# Mutating a nanobody against a DjlA domain protein

The target was a co-chaperone DjlA N-terminal domain-containing protein from Planctomycetota.

Target sequence: MNQQEQIQYLANIYNLAAADTNFQVEEDYLLQEIAKGIGAGYLETRKALDLSGQSDFTVKLPHRYSEKLRCLEDMLFVALSDKKLHEMEKETILTFAKQLGVNQEQMDIIRKETKERLKALGK

Starting nanobody, numbered sequentially: QVQLQESGGGLVQAGGSLRLSCTTSGFTPRINIDSWFRQAPGEEREFVGEINGVGGSTRYADSVKGRFTISRDNAKNTFYLQMNSLKTEDTAVYYCARQLRIEIDGRYYIVGPWGQGTQVTVSS

Predicted starting complex, target first:
Amino acid sequence: MNQQEQIQYLANIYNLAAADTNFQVEEDYLLQEIAKGIGAGYLETRKALDLSGQSDFTVKLPHRYSEKLRCLEDMLFVALSDKKLHEMEKETILTFAKQLGVNQEQMDIIRKETKERLKALGK
Amino acid sequence: QVQLQESGGGLVQAGGSLRLSCTTSGFTPRINIDSWFRQAPGEEREFVGEINGVGGSTRYADSVKGRFTISRDNAKNTFYLQMNSLKTEDTAVYYCARQLRIEIDGRYYIVGPWGQGTQVTVSS
Repeated sequence: MNQQEQIQYLANIYNLAAADTNFQVEEDYLLQEIAKGIGAGYLETRKALDLSGQSDFTVKLPHRYSEKLRCLEDMLFVALSDKKLHEMEKETILTFAKQLGVNQEQMDIIRKETKERLKALGK
Repeated sequence: QVQLQESGGGLVQAGGSLRLSCTTSGFTPRINIDSWFRQAPGEEREFVGEINGVGGSTRYADSVKGRFTISRDNAKNTFYLQMNSLKTEDTAVYYCARQLRIEIDGRYYIVGPWGQGTQVTVSS
């Protein structure tokens, strides 16, 4: 994943995270964990925040299927961090899952793994 | 379920003004593509205008440009349609919507809720 792809990826996640009006500094910690996982640093995170605030910003999934799945998992990770799944977050995640061919059984597995990932971070 | 609630509709004389409000509950997405649509009896729903992005850029249908203004107050979870110089052809049910645009492999998808609608009637 090149720098521009990392910026778009993080902007997708930040945009969805910021949809929660209760976004906190501690949710920013989750975004830092996601950035680390894709090899992105402070510069890419900063640019992603700026990109996600632009009036023409669009959520764009990455090209590779494995990266699309990772993006879905990271979106769910942030969405479940406040123990609520807001309707727009749910609709976004379900739209992605449908287009990726992720059925309900697979989605339940991803959801379970995401909850364990959050638990490991004290969530 | 996310709820959008329109208010401020009613009867107004041609040349008058009316301000519609759309209050959102339970979320405020950073995308903030907040839109107004309207539907007259026997017609299809038509786009009126939108406000999007953090900077609040606006876009309007040609039929309302210069007469209608959209604004947003994120602290109140509310966005507005200010309608001036109203005409009888503005008579319709007005709907608010909050939208997120998503791109997957070059295709666009729109997600987000609609309001219930508020009647605006402009009399001559």

Every structure, gain, loss and neutral effect described here was computed rather than measured.

## Glycine 55 to tyrosine, isoleucine 104 to leucine

In the binder, Gly55 of CDR2 had no steady contact, while Ile104 of CDR3 lay against target Leu61, Phe96 and Gln99. After both mutations, the binder was predicted to bind more loosely. It could not be placed reliably, and neither mutation could be blamed alone. The starting design remained the parent sequence.

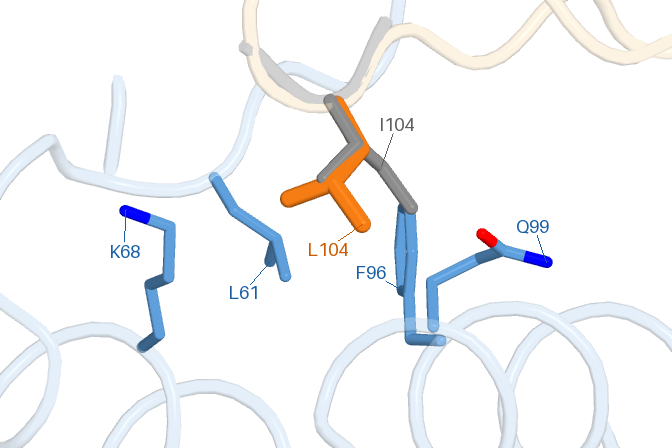
Isoleucine 104 to leucine, with the old side chain gray, the new one orange, and target Leu61, Lys68, Phe96 and Gln99 blue. Here and below, any dashes link polar atoms that lie close in one sampled model; the description keeps to bonds found in a majority of the models.

## Isoleucine 31 to alanine, isoleucine 102 to valine

Ile31 in CDR1 touched target Asn15 and Phe57, and Ile102 in CDR3 touched target Val59 and Phe96. The computed verdict on shrinking both was beneficial, and the pair entered the parent sequence.

Ala31 only grazed the target, Val102 kept target Phe96, and binder Val111 gained target Thr95, although binder Phe27 and Arg30 each lost a contact. Smaller side chains may have let the loops settle better.

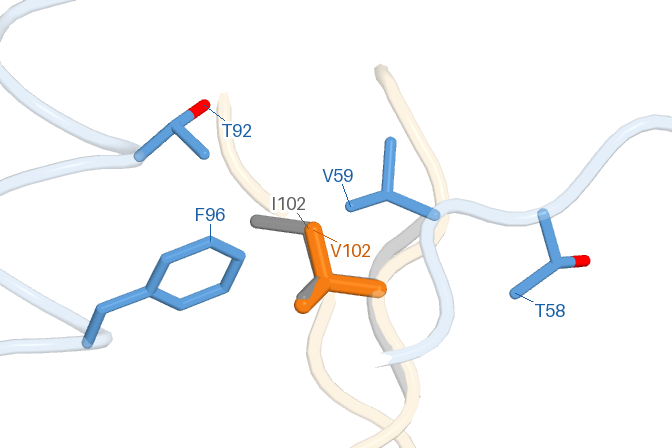
Isoleucine 102 to valine, near target Val59 and Phe96.

## Tyrosine 108 to glutamate

Tyr108 in CDR3 only brushed target Thr58. With glutamate, the prediction was that the binder might well bind just as before, and tyrosine stayed. Glu108 brushed the same residue, suggesting a peripheral position, though binder Tyr109 lost contact with target Thr95.

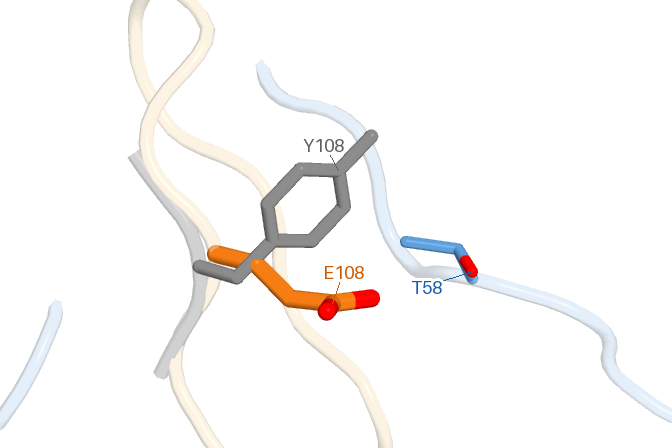
Tyrosine 108 to glutamate, beside target Thr58.

## Asparagine 52 to glutamine, glycine 112 to valine

Asn52 in CDR2 hydrogen-bonded to the backbone of target Ser55, and the backbone of Gly112 in CDR3 bonded to target Glu91. Placed in the parent sequence, the mutations shifted predicted binding very unfavorably and were dropped.

No reliable pose emerged. Valine may not fit where glycine did, or the longer glutamine may have misplaced its amide.

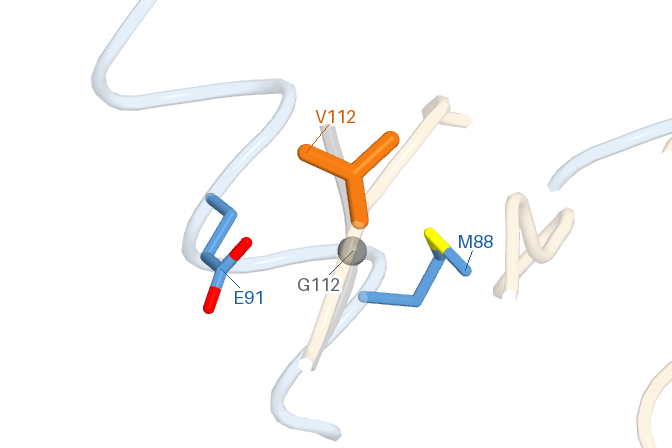
Glycine 112 to valine, overlaid on the parent's pose near target Met88 and Glu91.

## Valine 54 to glutamate, aspartate 105 to glutamate

Val54 in CDR2 rested on target Gly53 and Ser55, while Asp105 in CDR3 formed a salt bridge with target Lys68. When evaluated, the pair hurt predicted binding badly and was discarded.

The binder's placement became uncertain. A new charge at a packing site could have been costly, as could a salt bridge lengthened by one carbon.

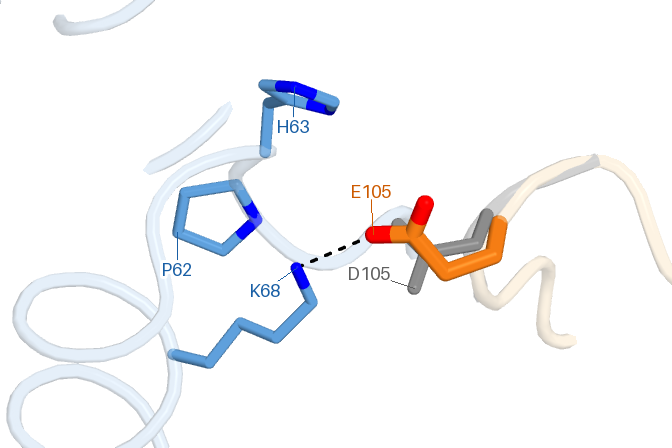
Aspartate 105 to glutamate, near target Pro62, His63 and Lys68.

## Arginine 30 to asparagine

Arg30 in CDR1 lay against target Tyr14, Asn15 and Ser52, hydrogen-bonding to the last two. With asparagine, the modelled binder held the target less firmly, so arginine stayed.

Asn30 merely skimmed target Asn15 and Ala18, and binder Pro29 lost target Met88, though binder Gln1 gained a bond to target Glu87. Asparagine was probably too short to replace arginine's contacts.

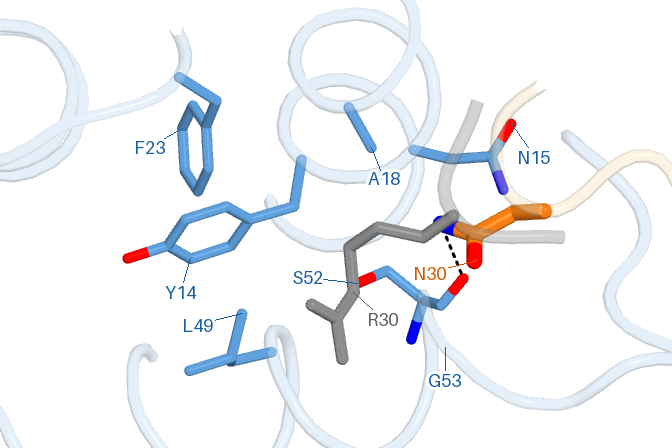
Arginine 30 to asparagine, among target Tyr14, Asn15, Ala18 and Ser52.

## Asparagine 52 to histidine, valine 54 to threonine

Binder Asn52 and Val54 both touched target Ser55, and the valine also met target Gly53. After these mutations, the binder was expected to bind as before, and neither was kept.

Both new residues made only faint contact, while binder Phe27 regained target Met88. The hydrogen bond from Asn52 thus seemed dispensable, or its loss was offset elsewhere.

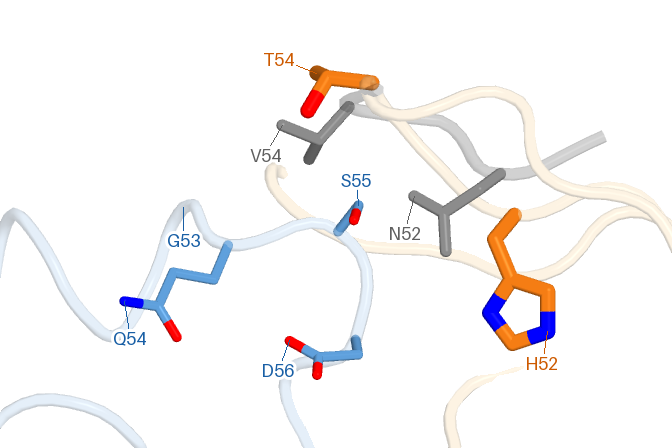
Asparagine 52 to histidine and valine 54 to threonine, along target Gly53 through Asp56.

## Leucine 100 to phenylalanine

Leu100 in CDR3 packed against target Val59 and Met88. The phenylalanine variant was scored as detrimental to predicted binding and set aside. It gave no dependable pose, perhaps because the rigid ring was too bulky for this hydrophobic site.

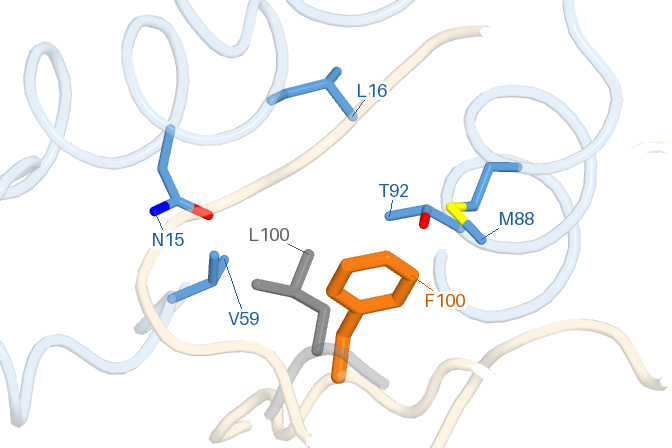
Leucine 100 to phenylalanine, near target Leu16, Val59 and Met88.

## Leucine 100 to isoleucine

The same leucine, against target Val59 and Met88, next became isoleucine. The prediction was that this binder might well bind far more avidly, and it became the parent sequence.

Ile100 kept target Met88 and exchanged Val59 for Leu16. In CDR1, Phe27 gained target Met88 and Pro29 gained target Leu16. Isoleucine matches leucine in size but branches closer to the backbone, so shape probably made the difference.

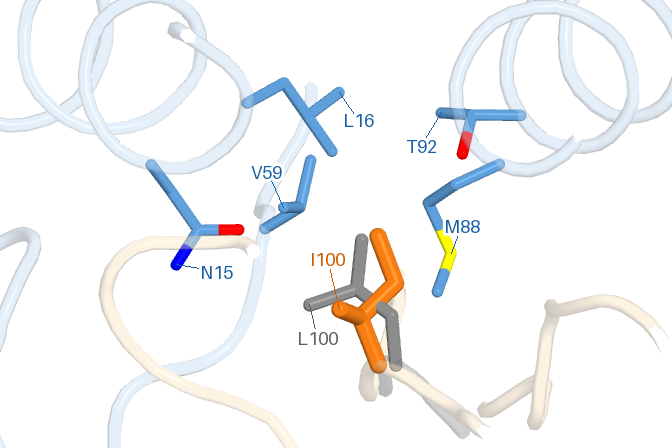
Leucine 100 to isoleucine, near target Leu16, Val59 and Met88.

## Valine 111 to isoleucine, proline 113 to isoleucine

In CDR3, Val111 touched target Glu91, Thr92 and Thr95, and Pro113 touched target Glu87 and Met88. Introduced together, the mutations shifted computed binding unfavorably and were not retained.

Ile111 kept valine's partners, but Ile113 lost target Met88 and CDR1 shed some packing. Binder Asn52 gained hydrogen bonds, yet binder Glu50 approached the like-charged target Asp56. Losing proline's rigidity may have let the binder shift.

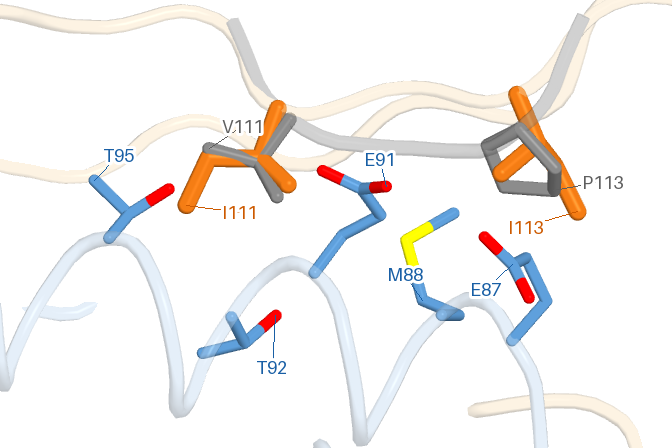
Valine 111 and proline 113 each to isoleucine, along target Glu87, Met88, Glu91, Thr92 and Thr95.

## Asparagine 32 to tyrosine, glycine 55 to aspartate

Neither Asn32 in CDR1 nor Gly55 in CDR2 touched the target steadily. On evaluation, the pair helped predicted binding and joined the parent sequence.

Binder Asp55 packed against and hydrogen-bonded to target Ser55, while binder Phe27, Ala31 and Val54 gained packing. Binder Glu103 lost a salt bridge to target Lys60. The new hydrogen bond was a plausible cause, but Tyr32, still without a steady contact, could have acted indirectly.

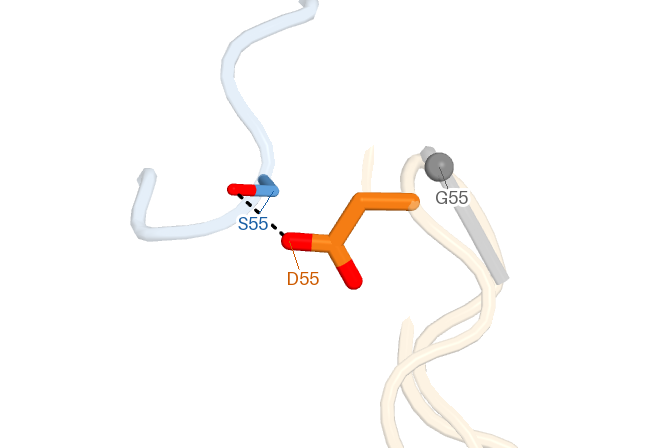
Glycine 55 to aspartate, beside target Ser55.

## Threonine 28 to isoleucine

Thr28 in CDR1 lightly touched target Ala19. With isoleucine, the modelled binder held the target just as firmly, and threonine stayed. The contact remained marginal, so the added hydrophobic surface probably went unburied.

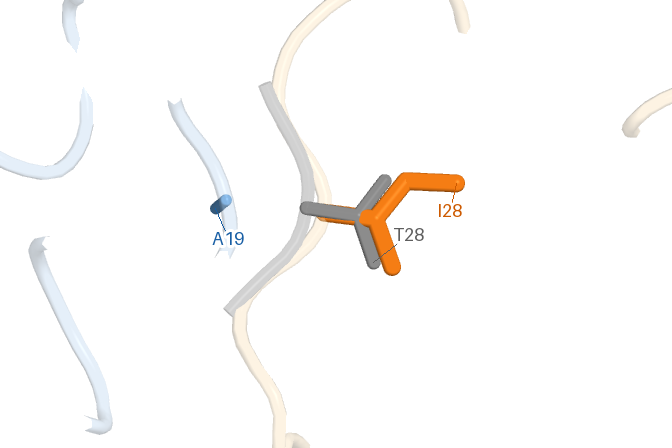
Threonine 28 to isoleucine, beside target Ala19.

## Arginine 30 to glycine, arginine 101 to glutamine

Binder Arg30 now spanned target Asn15, Ala18, Leu49, Ser52 and Gly53. Arg101 in CDR3 touched target Thr58 and paired backbones with target Val59. After both mutations, the binder was predicted to bind far more loosely, and both arginines stayed.

No trustworthy pose resulted. Removing the Arg30 side chain likely contributed, though Gln101 was never tested alone.

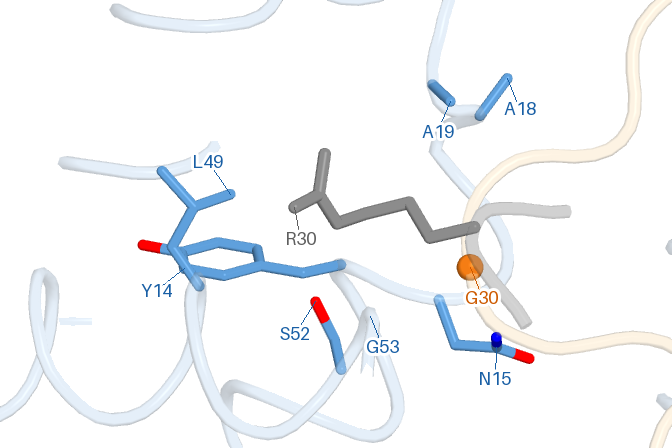
Arginine 30 to glycine, overlaid on the parent's pose near target Asn15, Leu49 and Ser52.

## Arginine 30 to tryptophan, valine 54 to asparagine

Binder Arg30 hydrogen-bonded to target Ser52 and the Leu49 backbone, while binder Val54 rested on target Gln54 and Ser55. The computed verdict was strongly detrimental, and the variant was dropped.

Trp30 packed against target Tyr14, Phe23, Leu49 and Ser52 but made neither of those bonds. Asn54 bonded to the backbone of target Gly53. Aromatic packing may have been a poor substitute for arginine's polar tip, though Asn54 could have shared the blame.

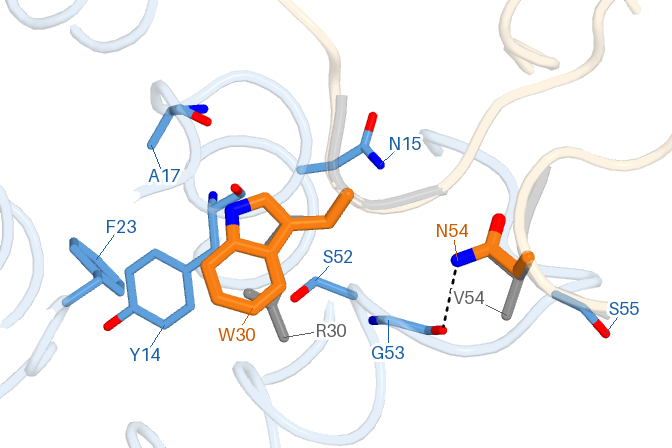
Arginine 30 to tryptophan and valine 54 to asparagine, near target Tyr14, Phe23, Ser52, Gly53 and Ser55.

## Arginine 30 to glutamine, isoleucine 100 to valine

Binder Arg30 bridged two target helices, and binder Ile100 touched target Met88. With both shortened, modelling suggested the binder might well bind less avidly, so the parent sequence stood.

Val100 still met target Met88. Gln30 kept target Asn15 and Ala18 but lost Leu49, Ser52 and Gly53, which suggested insufficient reach without excluding a cost from valine.

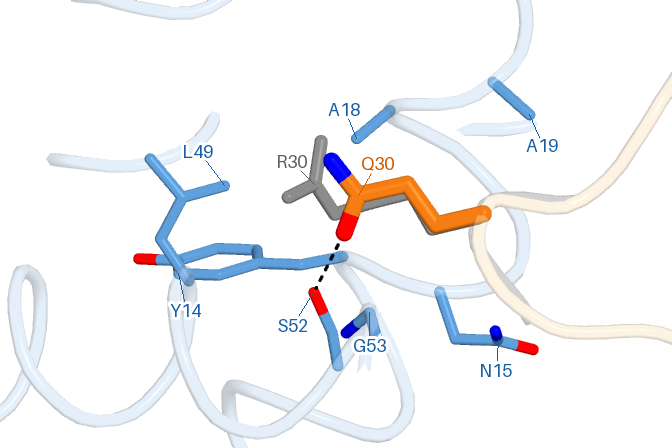
Arginine 30 to glutamine, among target Asn15, Ala18, Leu49 and Ser52.

## Arginine 30 to proline

Binder Arg30 also shared a backbone hydrogen bond with target Asn15. Proline, placed in the parent sequence, shifted predicted binding unfavorably and was not kept.

Pro30 touched target Asn15 and Ala18 without hydrogen bonds, and binder Val54 lost target Gln54. The compact ring, which cannot donate a hydrogen bond, probably could not bridge the helices.

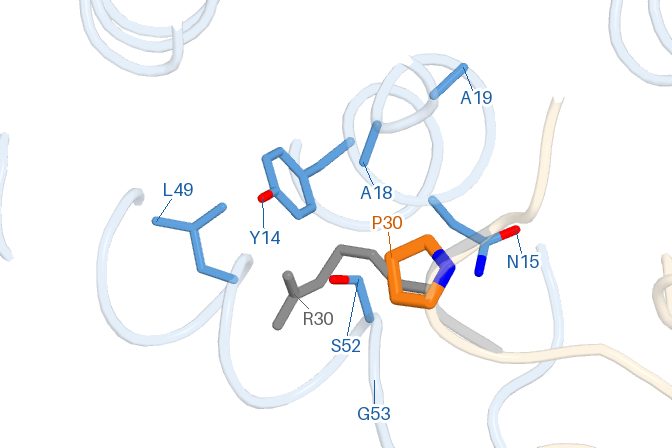
Arginine 30 to proline, among target Asn15, Ala18, Leu49 and Ser52.

## The resulting design and what the target wants

The best design, predicted to bind far better than the start, carried isoleucine 31 to alanine, asparagine 32 to tyrosine, glycine 55 to aspartate, leucine 100 to isoleucine and isoleucine 102 to valine.

Final sequence: QVQLQESGGGLVQAGGSLRLSCTTSGFTPRAYIDSWFRQAPGEEREFVGEINGVDGSTRYADSVKGRFTISRDNAKNTFYLQMNSLKTEDTAVYYCARQIRVEIDGRYYIVGPWGQGTQVTVSS

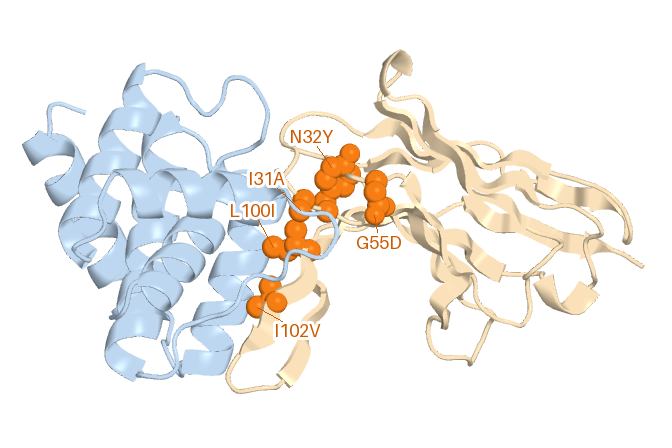
The final complex, with the target pale blue, the binder pale orange and the mutated side chains as orange spheres.

In the confidently modelled interface, binder Arg101 and Glu103 paired backbones with the target's Val59 to Leu61 loop. Binder Ile100 covered target Met88, binder Val102 and Ile104 met target Phe96, and binder Asp105 paired with target Lys68.

The predictions favored aliphatic side chains in this CDR3 core, most clearly isoleucine at binder position 100. They also favored arginine's length and hydrogen bonding at position 30. Small Ala31 with Val102, and Tyr32 with polar Asp55, were supported only as pairs. Peripheral positions 28 and 108 tolerated the changes tried.

The predictions argued against replacing binder Arg30 or putting phenylalanine at position 100. Less certainly, because these came from paired mutations, they discouraged altering binder Ile104, Asp105, Gly112 or Pro113.